# Side-chain changes in a minibinder against a Nocardiopsis acetyltransferase

The target was a GNAT superfamily N-acetyltransferase from Nocardiopsis.

Target sequence: MTTETRLTVRKALPTDAAAIAALAERDDPAAAETGETLRSRVAALVGDPSAITLVATEQEVVRGYLVGGTARSTVRPGEGQVARIEEFAVDDPHDWWPVGSALIEEARSRLRAAGAVRLIVTTSARDPAKQAFLWRCGLTLVTEAYQEELR

Starting binder sequence: SSRREALADLIYALAVDPPEDLEDFLEAFFAEFRRRGGRDPEAAFEKALRENPEKERPVEEFARRL

The predicted pose of the binder on its target:
Amino acid sequence: MTTETRLTVRKALPTDAAAIAALAERDDPAAAETGETLRSRVAALVGDPSAITLVATEQEVVRGYLVGGTARSTVRPGEGQVARIEEFAVDDPHDWWPVGSALIEEARSRLRAAGAVRLIVTTSARDPAKQAFLWRCGLTLVTEAYQEELR
Amino acid sequence: SSRREALADLIYALAVDPPEDLEDFLEAFFAEFRRRGGRDPEAAFEKALRENPEKERPVEEFARRL
Repeated sequence: MTTETRLTVRKALPTDAAAIAALAERDDPAAAETGETLRSRVAALVGDPSAITLVATEQEVVRGYLVGGTARSTVRPGEGQVARIEEFAVDDPHDWWPVGSALIEEARSRLRAAGAVRLIVTTSARDPAKQAFLWRCGLTLVTEAYQEELR
Repeated sequence: SSRREALADLIYALAVDPPEDLEDFLEAFFAEFRRRGGRDPEAAFEKALRENPEKERPVEEFARRL
């Protein structure tokens, strides 16, 4: 950062829905929801006490977002709560480290406070910048998912 | 930083803005890394170089600029 620019990480508001939709569409354009549908989903997530939706902003511009939550593990009984981040994107892949780091650090803090003992981040198979970022953060691959369209 | 950390830094720098001549190398690395269950990144890197020997010098040159 060569300027006095500061990233702020905060809970998303319904007014962030257009910016979040734009990031989500760039992150997965083949499966992206429309702007109206995504805006309705963001509003629902903001009101959901079991979900944590965060944005990173710089001078009121949304630079990235994530959606996380906690649940008890069904795979490892007795483990306690597992945090999942199922949506996580930044506006410029060059900025994964500064923007993504601010987001994931705040998410870790909030999810730990909510009782989570493990964090799982899901991502698309075709996003090497995000994969490299997550690996650099110390996360390791634990699951793959395969899909098939049924006619 | 450790050797593993240096490799993570290199792969991150490549992944966020891959030079056109290294896109196939990067794909080969991640395919092998996934095949190994996200383990042994040094071995995955070495195999990607063995399968793309013409990329060794460009990758080394990229790494020296970090």

Every structure and every shift in binding described here was computed, not measured.

## Step 1: A to R at position 15

Changing the binder's A to R at position 15 was expected to hurt. A15, in the first helix, had rested against the target's P128, and the arginine variant could not be placed with confidence. A long, charged side chain probably did not fit where a methyl group had sufficed. The starting sequence remained the working design.

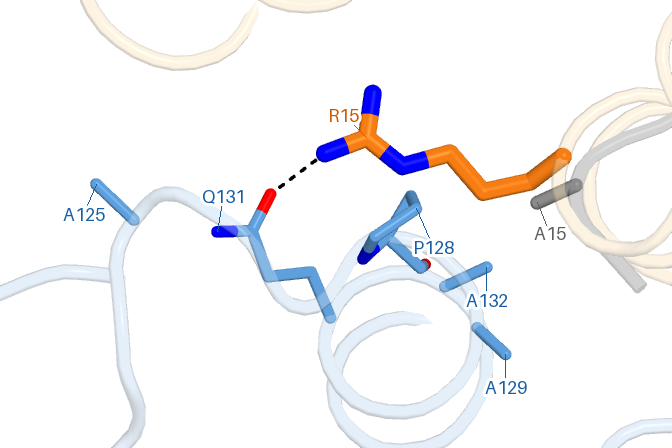
A to R at position 15, with the old side chain in gray, the new one in orange and target residues, including P128 and A132, in blue. Here and below, any dashes link polar atoms that lie close in one sampled model; the description keeps to bonds found in a majority of the models.

## Step 2: A to V at position 15, R to V at position 34

The modelled interaction got weaker with A to V at position 15 and R to V at position 34. The binder's R34 had only grazed the target's A125, Q131, L141 and E144. Branched valine at 15 may have crowded the target's P128, but no reliable structure emerged, and neither change was tested alone. Both were dropped.

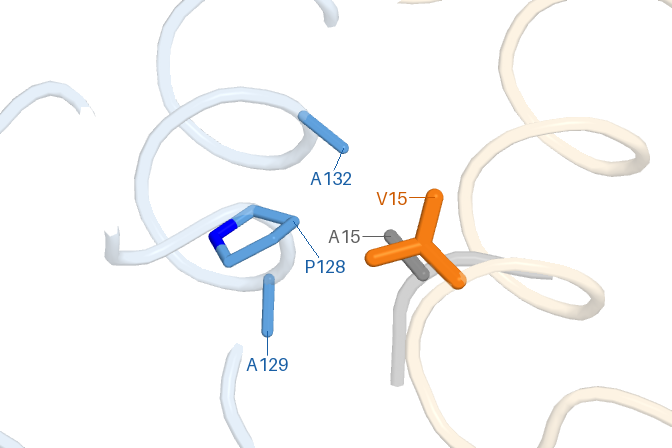
A to V at position 15, beside the target's P128, A129 and A132.

## Step 3: A to Y at position 8, V to R at position 16

Together, A to Y at position 8 and V to R at position 16 were expected to hurt, and were set aside. On the target, W135 had touched the binder's A8, while P93 and H94 had met its V16. Both replacements added bulk at existing contacts, though the variant's uncertain placement left the cause open.

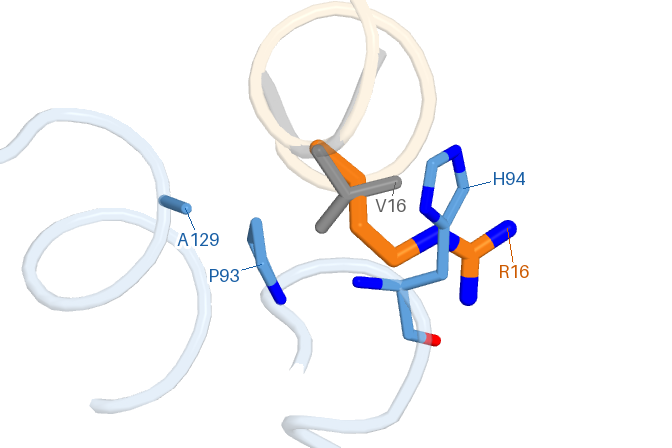
V to R at position 16, laid onto the earlier pose near the target's P93, H94 and A129.

## Step 4: Y to S at position 12, R to T at position 34

Pairing Y to S at position 12 with R to T at position 34 weakened the modelled interaction. The binder's Y12 had nestled among the target's W96, W97, A132, F133 and R136, hydrogen bonding to the W97 backbone. Serine was probably too short for either role, although threonine may have contributed. The variant had no dependable pose and was discarded.

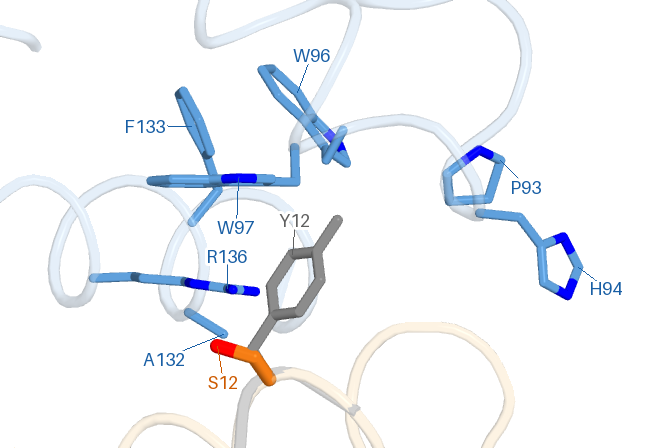
Y to S at position 12, among target residues including W96, W97 and F133.

## Step 5: L to I at position 7, D to T at position 17

L to I at position 7 and D to T at position 17 were expected to hurt, leaving the working design unchanged. The binder's L7 had leaned on the target's W135, and its loop residue D17 had hydrogen bonded to the target's H94. Branching close to the backbone might have disturbed either site, but the complex was too uncertain to tell.

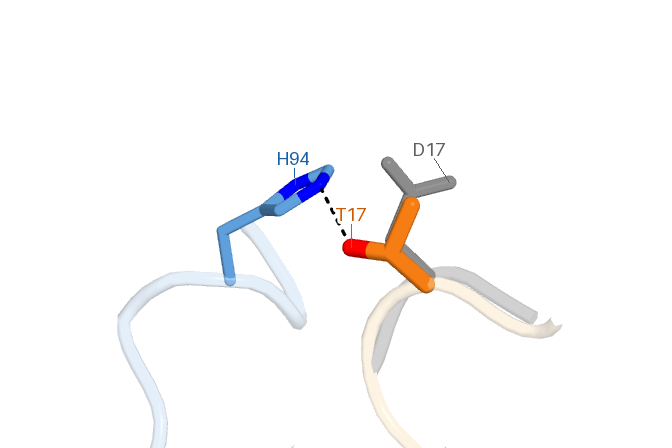
D to T at position 17, next to the target's H94.

## Step 6: A to R at position 8

With A to R at position 8, the modelled interaction got much stronger. Alanine had reached only the target's W135, whereas arginine lay against both W135 and R136. Its long chain and flat guanidinium group plausibly covered more of the tryptophan ring, outweighing any repulsion from R136. The binder's L26 also gained contact with the target's P128. This became the working design.

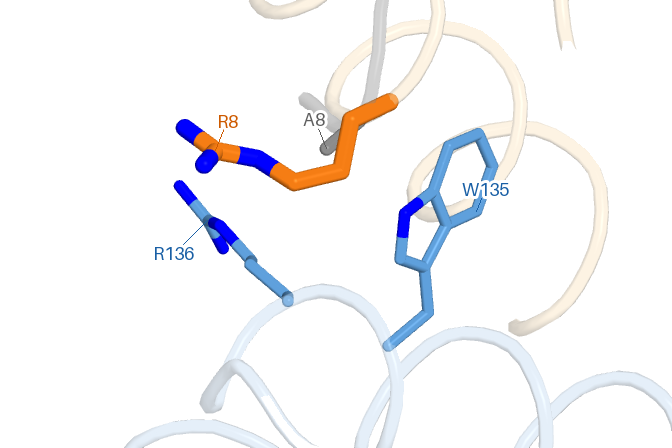
A to R at position 8, with the target's W135 and R136.

## Step 7: D to V at position 9, F to Q at position 30

D to V at position 9 with F to Q at position 30 was expected to hurt badly, and was rejected. The binder's D9 had formed a salt bridge with the target's R136, while F30, in its second helix, had covered the target's P128, Q131 and A132. Losing the charge, the ring or both could explain why no convincing complex appeared.

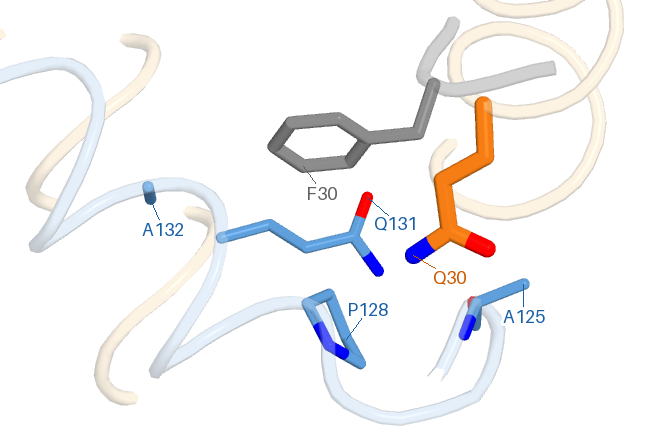
F to Q at position 30, superimposed on the earlier pose by the target's P128, Q131 and A132.

## Step 8: A to K at position 15, F to H at position 30

The modelled interaction became far weaker after A to K at position 15 and F to H at position 30. Both original side chains had given the target's P128 a nonpolar neighbour, which likely suited the proline ring better than polar ones. The variant's position was unresolved, and neither change was kept.

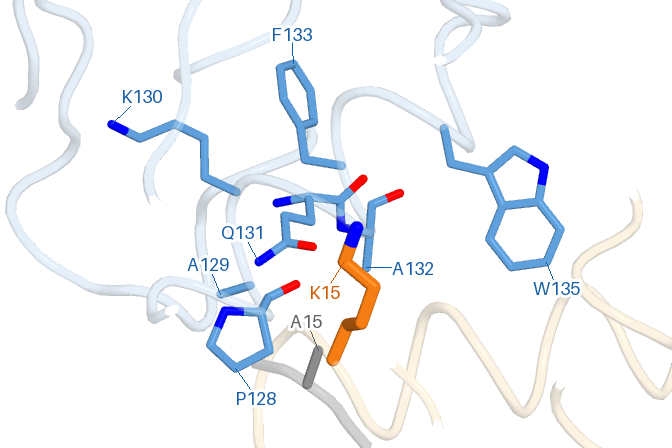
A to K at position 15, overlaid on the earlier pose near the target's P128, A129 and A132.

## Step 9: V to L at position 16, P to Y at position 41

Combining V to L at position 16 with P to Y at position 41 was expected to hurt greatly, so the working design stood. P41, in the binder's third helix, had bordered the target's W135, across the interface from the binder's V16. Either spot may have lacked room for a larger residue, but there was no trustworthy pose to check.

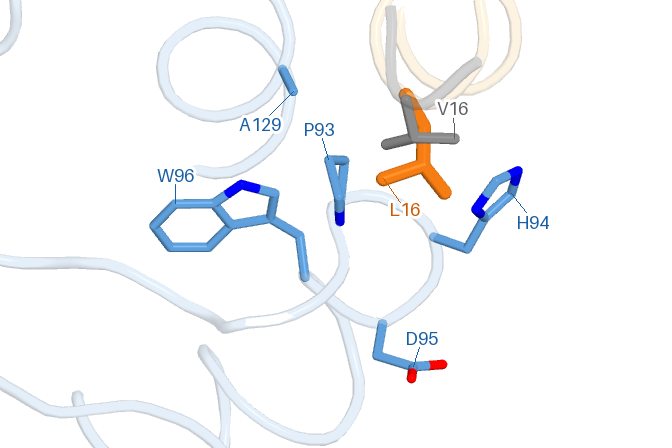
V to L at position 16, placed on the earlier pose beside the target's P93, H94 and A129.

## Step 10: Y to I at position 12

On its own, Y to I at position 12 made the modelled interaction much weaker and was not retained. The binder no longer settled clearly on the target. Hydrophobicity alone was apparently insufficient, since isoleucine offered neither a ring for the target's aromatic cluster nor a hydroxyl for its W97 backbone.

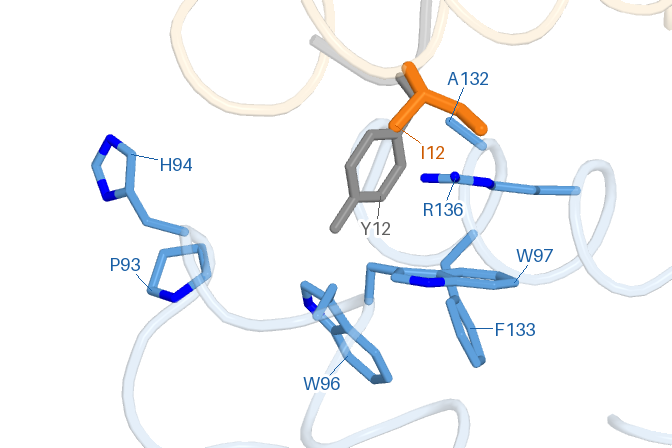
Y to I at position 12, facing the target's W96, W97 and F133.

## Step 11: D to N at position 9, A to G at position 15

D to N at position 9 and A to G at position 15 were expected to hurt severely, and both were abandoned. Asparagine lacked the charge that had paired with the target's R136. Glycine lacked the methyl that had met the target's P128, and may have loosened the helix. Without a reliable structure, either loss remained a plausible cause.

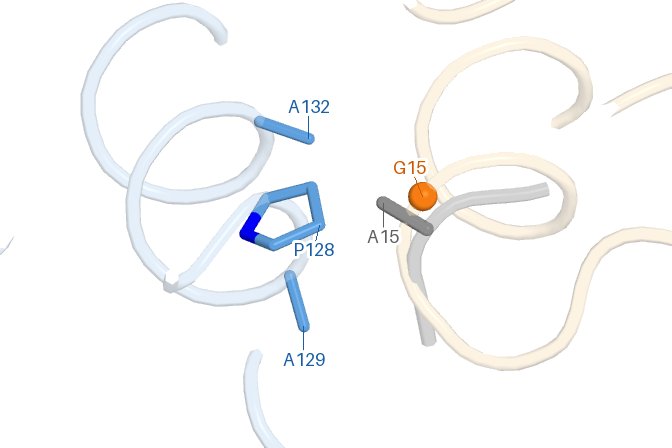
A to G at position 15, opposite the target's P128, A129 and A132.

## Step 12: L to F at position 26

A much weaker modelled interaction followed L to F at position 26. Leucine had touched the target's P128 from the binder's second helix, whereas phenylalanine gave no well-defined arrangement. The rigid ring was perhaps too large for that space, and the working design kept leucine.

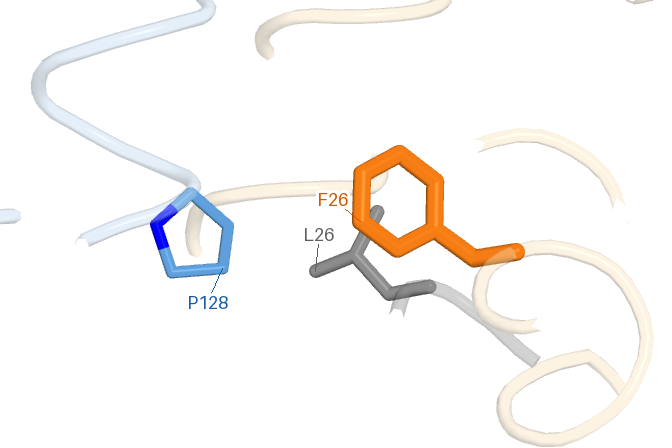
L to F at position 26, near the target's P128.

## Step 13: Y to F at position 12, F to Y at position 30

Y to F at position 12 plus F to Y at position 30 was expected to hurt a great deal, and was not adopted. The first change removed the hydroxyl that had bonded to the target's W97, and the second added one to the ring covering the target's P128 and A132. The pose became uncertain, suggesting that at least one site was sensitive to a single oxygen.

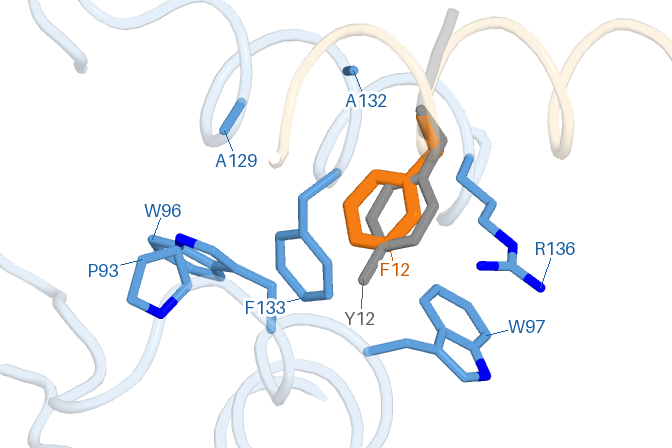
Y to F at position 12, with the target's W96, W97, F133 and their neighbours.

## Step 14: I to V at position 11, D to S at position 17

The modelled interaction got stronger with I to V at position 11 and D to S at position 17, and both entered the working design. Valine still met the target's W135, and serine preserved the contact and hydrogen bond with its H94. Smaller residues thus served the same partners, but the contacts did not explain the gain.

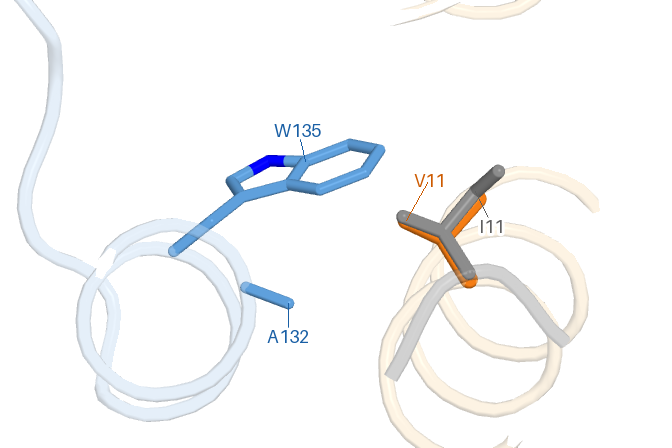
I to V at position 11, alongside the target's A132 and W135.

## Step 15: R to I at position 8, F to L at position 33

R to I at position 8 and F to L at position 33 were expected to hurt, and were left behind. Isoleucine still reached the target's W135 and R136, but leucine lost the steady contact that phenylalanine had made with W135. Poorer coverage of that tryptophan was a likely cost, though losing arginine could also have mattered.

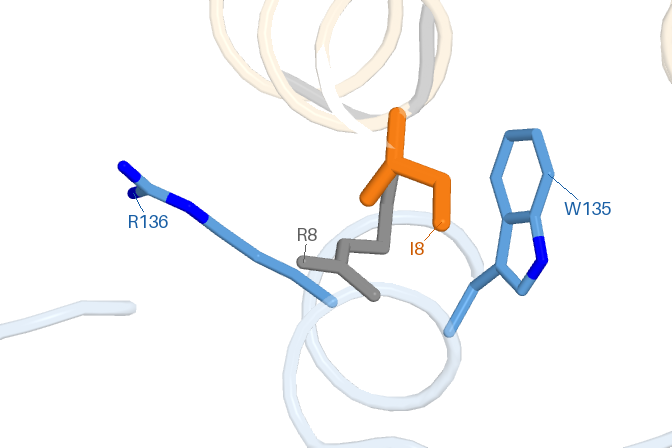
R to I at position 8, by the target's W135 and R136.

## Step 16: A to D at position 13, L to I at position 26

A to D at position 13 with L to I at position 26 was expected to help, and the pair was carried forward. Neither residue at 13 engaged the target consistently, and isoleucine only brushed the target's P128, where leucine had made fuller contact. These contacts offered no reason for the improvement.

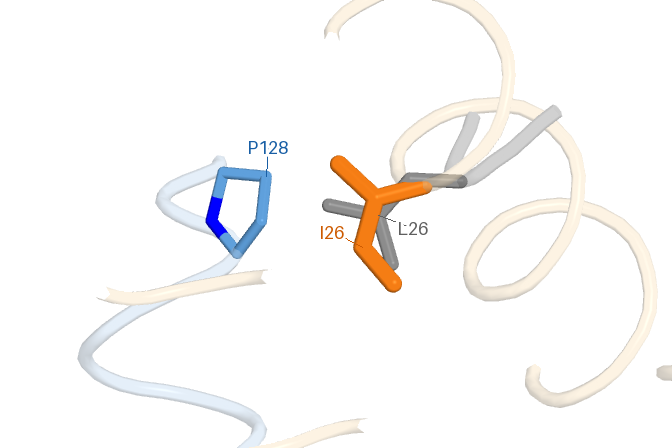
L to I at position 26, beside the target's P128.

## Step 17: S to D at position 17, F to L at position 30

The modelled interaction weakened sharply with S to D at position 17 and F to L at position 30, so neither stayed. Aspartate kept the hydrogen bond to the target's H94. Leucine held on to the target's P128 but lost Q131 and A132, making the missing ring the likelier, though unproven, cause. Elsewhere, the binder's L7 gained the target's W135, and its V16 lost the target's P93.

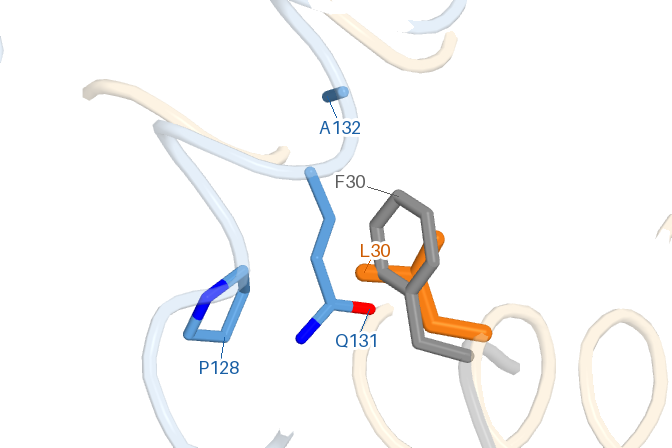
F to L at position 30, with the target's P128, Q131 and A132.

## Step 18: D to E at position 9, R to V at position 34

D to E at position 9 and R to V at position 34 strengthened the modelled interaction and joined the working design. The longer glutamate kept the salt bridge to the target's R136 and also lay against it. The binder's R34 had touched the target's L141 and paired with E144, but sat near the positively charged R126. Valine only skimmed the target's Q131, L141 and E144, perhaps trading a salt bridge for less repulsion. The binder's I26 also settled onto the target's P128. Neither change could be credited alone.

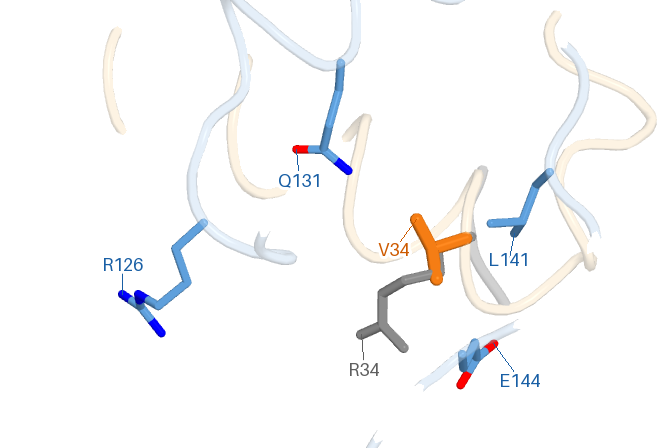
R to V at position 34, near the target's R126, Q131, L141 and E144.

## The final design and what the predictions favored

Step 18 gave the best design, predicted to bind far more strongly than the start. It carried R8, E9, V11, D13, S17, I26 and V34.

Final sequence: SSRREALRELVYDLAVSPPEDLEDFIEAFFAEFVRRGGRDPEAAFEKALRENPEKERPVEEFARRL

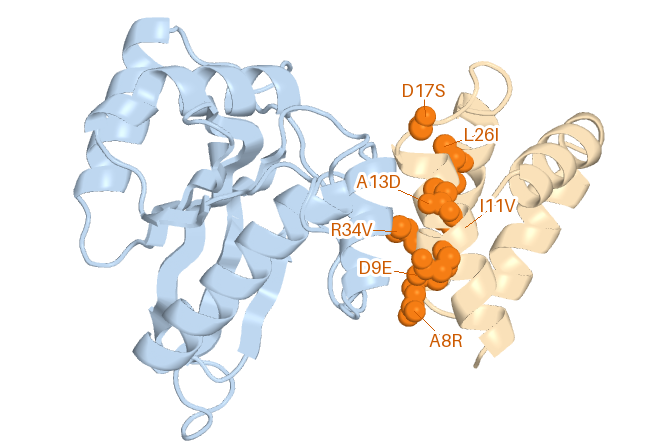
The whole final complex, with the target in pale blue, the binder in pale orange and side chains that differ from the start as orange spheres.

The predictions favored surrounding the target's W135 with the binder's R8, V11, F29, F33 and P41. Arginine at 8 was the only change expected to help in isolation. They also favored tyrosine at 12, offering a ring to the target's W96, W97 and F133 and a hydrogen bond to the W97 backbone, and an acidic residue at 9 for the target's R136.

Around the target's P128, the preferred binder residues were nonpolar and closely sized: alanine at 15, isoleucine or leucine at 26, and phenylalanine at 30. At the edges, the binder's V16 met the target's P93 and A129, its S17 hydrogen bonded to the target's H94, and its E27 formed a salt bridge with the target's R126.

The clearest things to avoid were arginine at 15, isoleucine at 12 and phenylalanine at 26, each tested alone. Paired changes argued more tentatively against neutralizing position 9, enlarging 16 or 41, or replacing the phenylalanines at 30 and 33.